Sequence changes in a minibinder against a Pectobacteriaceae proteinase inhibitor

The target is a proteinase inhibitor from Pectobacteriaceae.

Target sequence: MKQLIIATLLSALSGGCMASSLRLPSAAELSGQWVLSGAEQHCDIRLNTDVLDGTTWKLAGDTACLQKLLPEAPVGWRPTPDGLTLTQADGSAVAFFSRNRDRYEHKLVDGSVRTLKKKA

Starting binder sequence: SSFFAQFSLEQKREIFRQRLAALVERDPEKRVEVKGQSFNLRAYGENPEAVEAMPSSELTAFLEEMEKLQ

This is the structural model for those sequences.
């Protein structure tokens, strides 16, 4: 039963898509308006292409809202190959969000989930 | 550990790239858990600019967890 996945992946390999799922997206591709959600709350954020520091870009959002959903309110962000990271001013991670199609997910220490999704 | 604190940023990048390559060669789907989050190591090997974007403290945290995967 579990080996049927290998036969399905053979079809996917003929499409050549595995390498593209690990590609580092540009800041321009991910920039725009996003919603951070969790605990039945929603925070609007903007991922800007203005440089904050080095390879970290500026994030705009309501500090009080963000502090309710994350351990600290991020002020920056950067793309990663398998997701994106929201950061402090010095580039250190506040939260890493793993990409799953159009949803980005972060699991807190208590097991609760925070979701980032780009607005249409 | 503080072992990696003795290295410069570029030295940490070099060590990270070398250890990535070794781990991915043995297991192309290898993941490392850093501060409760799971990362695909091959993704960093295939995207050198992602390694260059990592601050020194993040490189240290990754290297410490990768040491456990020996």
């Amino acid at each position: 039963m579990k080996q049927l996945i290998i036969a399905t992946l053979l079809s996917a390999l003929s499409g050549g898509c595995m390498a593209s799922s690990l590609r580092l997206p540009s800041a321009a591709e991910l920039s725009g308006q996003w919603v951070l959600s969790g605990a039945e709350q929603h925070c609007d954020i903007r991922l800007n292409t203005d440089v904050l520091d080095g390879t970290t870009w500026k994030l705009a959002g309501d500090t009080a809202c963000l502090q309710k959903l994350l351990p600290e309110a991020p002020v920056g962000w950067r793309p990663t190959p398998d997701g994106l990271t929201l950061t402090q001013a010095d580039g250190s991670a506040v939260a890493f969000f793993s990409r799953n199609r159009d949803r980005y997910e972060h699991k807190l220490v208590d097991g609760s989930v925070r979701t980032l999704k780009k607005k249409a | 550990s503080s072992f990696f604190a003795q290295f410069s940023l570029e030295q940490k990048r070099e060590i990270f790239r070398q250890r990535l390559a070794a781990l991915v060669e043995r297991d192309p789907e290898k993941r490392v858990e850093v501060k409760g989050q799971s990362f695909n190591l091959r993704a960093y090997g295939e995207n050198p600019e992602a390694v260059e974007a990592m601050p020194s403290s993040e490189l240290t945290a990754f290297l410490e967890e990768m040491e456990k995967l020996q």

All structures and effects of substitutions are inferred from computational predictions rather than measured.

1. The first mutant combines F39A and A50T, and its predicted binding is far weaker than that of the parent, the best design so far. In the parent, F39 on strand 2 lies against target F96, and A50 on helix 3 against target L24 and P81. The mutant cannot be placed reliably. Losing an aromatic ring or crowding a snug site with branched threonine could each be responsible.

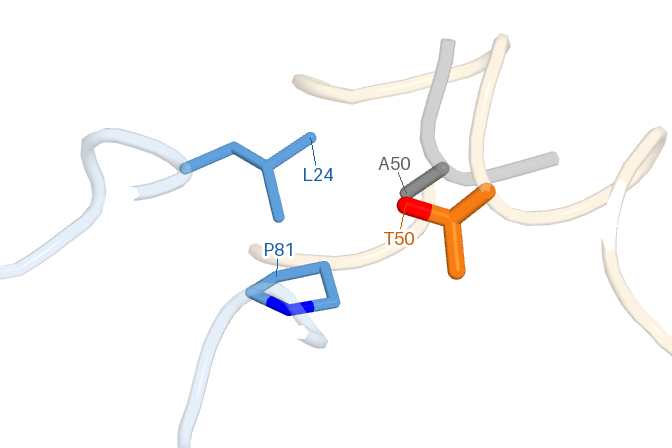
A50T beside target L24 and P81, with the old side chain gray, the new one orange and target residues blue. Only one of the repeated predictions is pictured each time, with dashes for its possible hydrogen bonds; some don't hold up in repeat predictions, and the text doesn't count them.

2. N40L with A43Q is expected to reduce affinity. On strand 2, the backbone hydrogen bond from N40 to target D82 gives way to a glancing contact. On helix 2, Q43 keeps alanine's contact with target P81 but loses target L22, perhaps because a long polar side chain suits this nonpolar patch poorly. Binder Q37 also loses its hydrogen bond to the target K107 backbone.

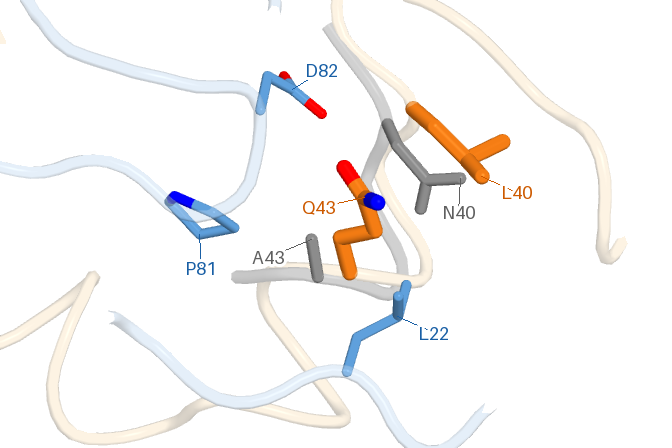
A43Q and N40L with target L22, P81 and D82.

3. S38L, R42V, P55S and S56Q together weaken predicted binding. R42 on helix 2 rests against target L22, a contact the shorter valine loses. The other substituted positions have little or no contact before or after. Binder Q37 gains a hydrogen bond to target S98, apparently too little to compensate.

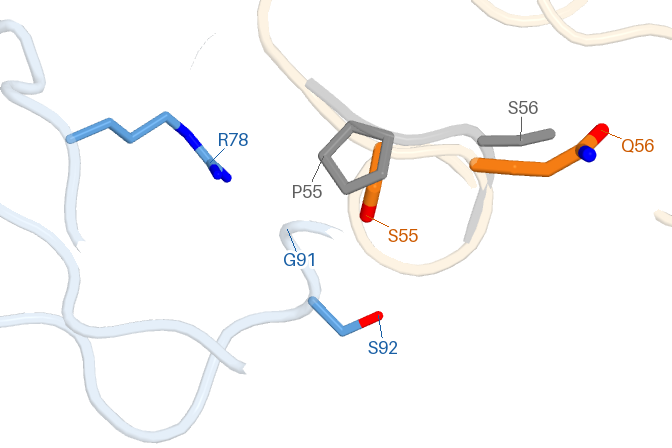
P55S and S56Q with target R78, G91 and S92.

4. R19L is expected to enhance affinity, and this mutant becomes the parent. Neither arginine nor leucine at this helix 1 position makes lasting contact with the target, so contacts do not explain the gain. Leucine favors helices and may help stabilize the binder's fold.

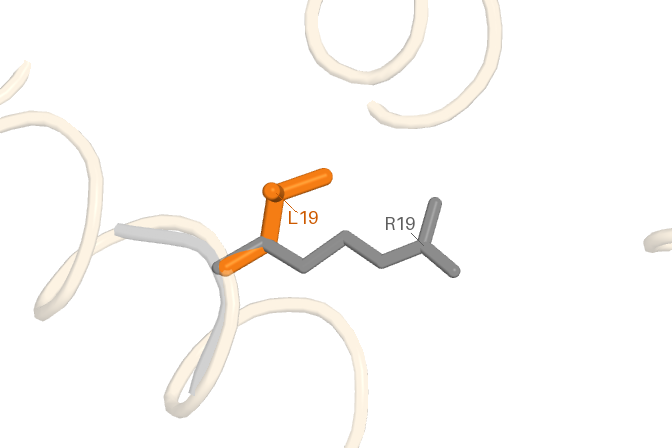
R19L, with the old binder laid onto the new pose and no target residue near enough to draw.

5. With F39Y alone, predicted binding is weaker. Tyrosine lies against target F96 as phenylalanine does, but binder E58 on helix 4 loses a contact with that same residue. The added hydroxyl may disturb the packing around the ring.

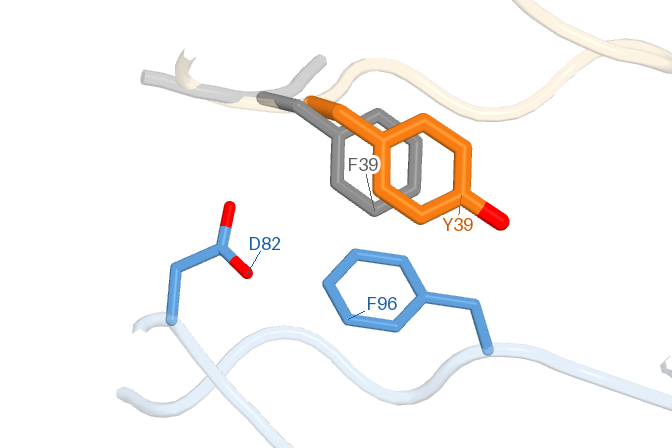
F39Y with target D82 and F96.

6. Pairing F39Y with R42K is expected to reduce affinity greatly. Y39 again meets target F96 while binder E58 loses it, and binder N40 gains packing against target D82. Lysine gives up arginine's light contact with target L22. Since F39Y alone costs less, arginine seems preferable at position 42 here, for some reason beyond the positive charge both residues carry.

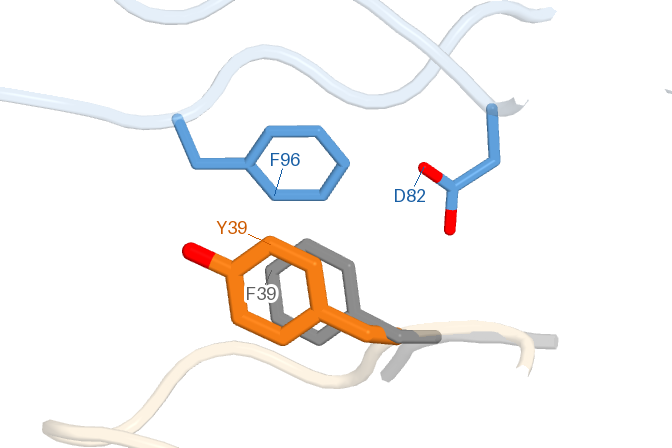
F39Y in the double mutant, with target D82 and F96.

7. E14Q with F39Y gives weaker predicted binding. The binder shifts, bringing Q14 on helix 1 just within reach of target L9, and binder P55 against target G91. Y39 retains its contact with target F96, but the one from binder E58 is again missing, a possible common cause.

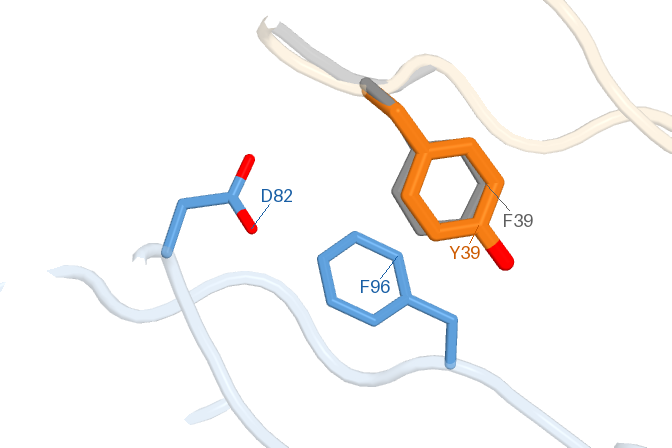
F39Y with target D82 and F96, the old binder laid onto the new pose.

8. The mutant carrying F7Y, R42V, E46K and P55S is predicted to bind far more weakly. On helix 2, V42 trades a light contact with target L22 for packing against target M18 and S20, while K46 reverses a charge and only grazes target S20 and L22. The loop substitutions at 7 and 55 alter contacts little. The helix 2 changes are plausible causes, but neither is isolated.

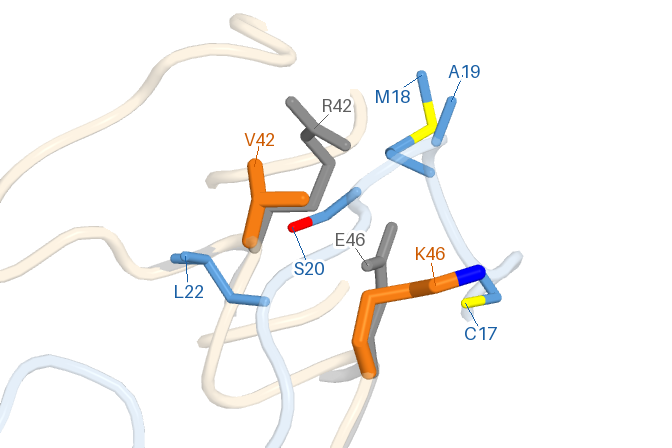
R42V and E46K with target M18, S20 and L22, the old binder laid onto the new pose.

9. Q37E, Y44W, E52H and S57L are expected to reduce affinity sharply. On strand 2, E37 keeps glutamine's contacts and adds hydrogen bonds to target S98 and H106. On helix 2, W44 reaches target T80 as well as P81, while positions 52 and 57 stay peripheral. However, binder A43 loses target P81 and binder N47 loses target R23. The bulky indole may displace its neighbors, offsetting the new contacts.

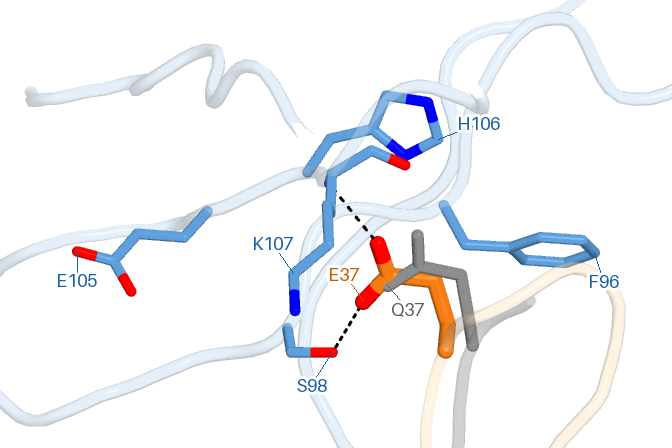
Q37E with target F96, S98, H106 and K107.

10. F4P leaves predicted binding essentially unchanged, and the parent is retained. This loop position near the binder's N terminus has no persistent target contact with either residue, which may explain why it tolerates rigid proline.

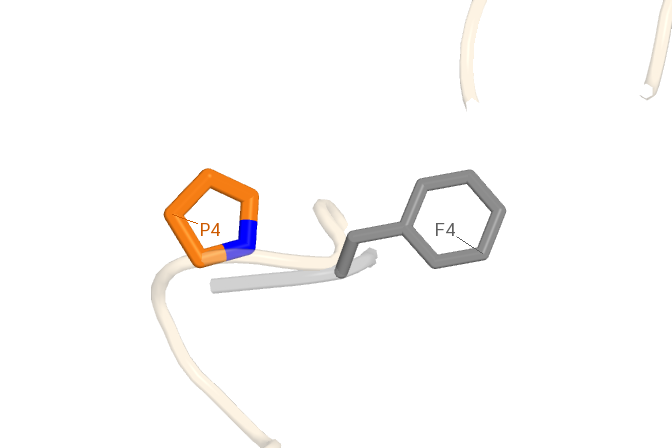
F4P, with the old binder laid onto the new pose and no target residue close enough to show.

11. With K30E and F62R, predicted binding is stronger, and both are carried forward. Neither position, in a loop and on helix 4 respectively, engages the target before or after, so the effect is presumably indirect. Binder Y44 now packs against target D82 and hydrogen bonds to it. This may outweigh the packing lost by binder Q37, N47 and A50 against target F96, R23 and L24, respectively.

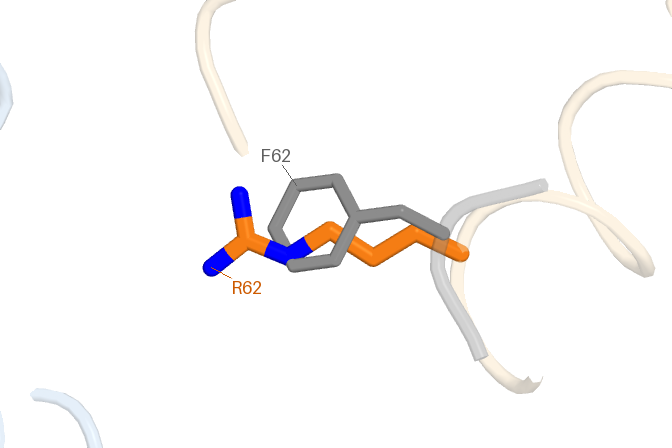
F62R, with no target residue near enough to draw.

12. E14Q, V24L, F39Y and P55G together are expected to enhance affinity, and all pass into the parent. Positions 14 and 24 on helix 1 make no stable target contact, and G55 drops proline's faint loop contacts. Y39 stays against target F96, where binder Q37 regains its packing. The earlier cost of F39Y thus appears to depend on context, or to be outweighed here; no single substitution can be credited.

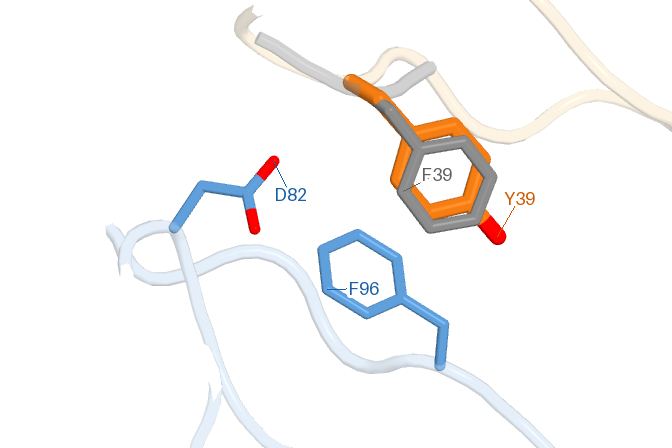
F39Y in the quadruple mutant, with target D82 and F96.

13. Y44M makes predicted binding far weaker. The parent's tyrosine covers target P81 and D82 and hydrogen bonds to the latter, whereas the mutant has no dependable bound arrangement. Methionine offers neither a flat ring nor a hydroxyl, which suggests that hydrophobic character alone is insufficient here.

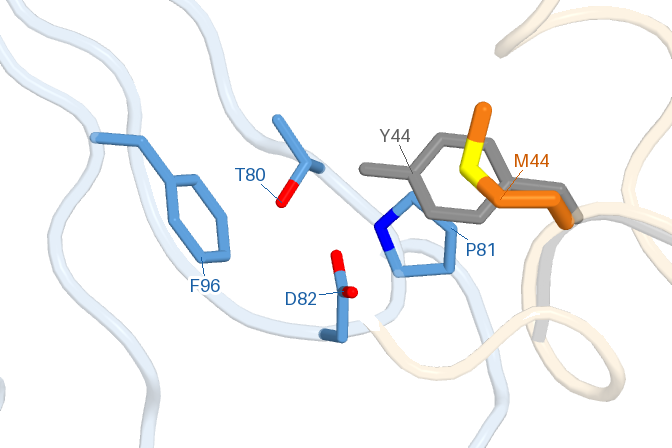
Y44M laid onto the parent's pose, with target T80, P81, D82 and F96.

14. For A22E, R31K, R42E and E49A, a large reduction in affinity is expected. Binder positions 22 and 31 remain off the interface. E42 still lies against target L22 despite its reversed charge, but shortening E49 on helix 3 removes most of its contact with target L24. Binder Q37 also loses target H106. Both lost packing and altered charge may contribute.

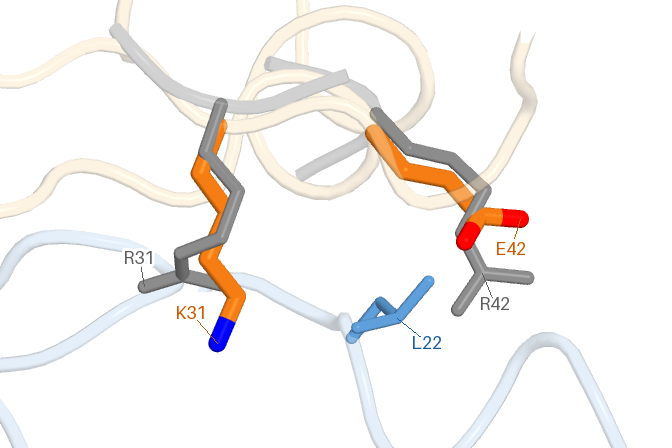
R42E and R31K with target L22.

15. G36Y with Q37G yields much weaker predicted binding. Loop residue 36, previously just brushing target K107, now lies against target A93 and forms a backbone-to-backbone hydrogen bond with target F96. The binder shifts, and its E46 meets target L22. Yet G37 loses the hydrogen bond to target K107 and most contact with target F96 and H106, losses the new interactions apparently cannot repay.

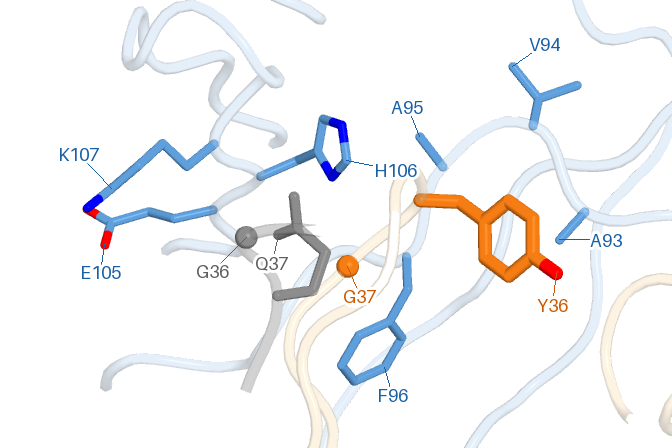
Q37G and G36Y with target A93, F96, H106 and K107.

16. K35R, A43M, N47T and E58N are expected to reduce affinity severely, and no reliable complex emerges. In the parent, K35 only skims target K107, but A43 sits against target P81, loop residue N47 hydrogen bonds to the backbone of target L22 and L24, and E58 forms a salt bridge with target R78. Methionine may crowd its site, threonine lacks the amide, and asparagine lacks the charge, although these effects cannot be separated.

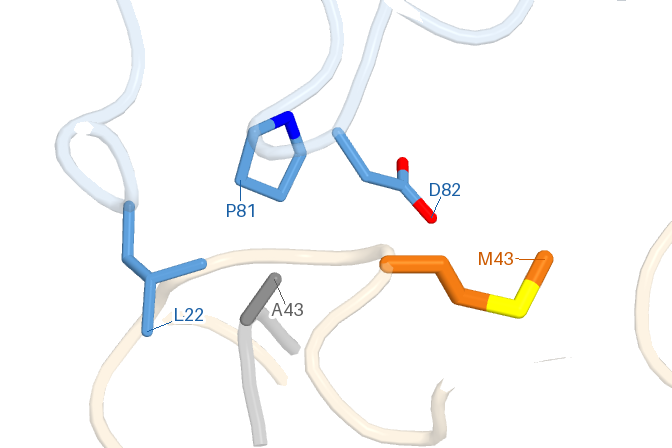
A43M laid onto the parent's pose, with target L22, P81 and D82.

The best design overall is mutant 12, whose predicted binding is far stronger than that of the starting binder. It carries E14Q, R19L, V24L, K30E, F39Y, P55G and F62R, and its interface is modelled with confidence.

Final binder sequence: SSFFAQFSLEQKRQIFRQLLAALLERDPEERVEVKGQSYNLRAYGENPEAVEAMGSSELTARLEEMEKLQ

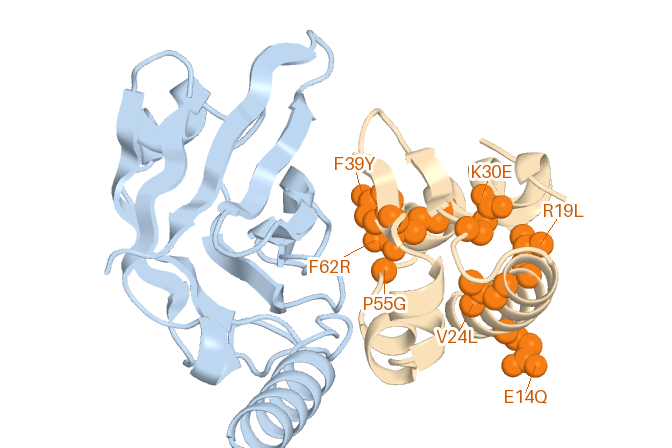
The final complex, with the target pale blue, the binder pale orange and side chains that differ from the start as orange spheres.

The predictions favor a binder that covers three patches of this target. At target F96, H106 and K107, they favor glutamine at binder position 37, which both packs and hydrogen bonds, and an aromatic ring at 39, with tyrosine accepted only alongside other changes. At target P81 and D82, they favor tyrosine at 44, small alanines at 43 and 50, and a backbone hydrogen bond from binder N40. Along target L22 to L24, they favor the amide of binder N47, flanked by the long side chains of R42 and E49. Binder E58 adds an acidic partner for target R78.

The predictions disfavor methionine at 44 and, on the less direct evidence of combined substitutions, truncating 37, 39 or 49, enlarging 43 or 50, and replacing R42. New contacts offer no assurance of stronger predicted binding when established ones are lost. Every retained substitution except F39Y lies outside the interface or at its edge, so the predictions favor preserving these contacts while varying the scaffold around them.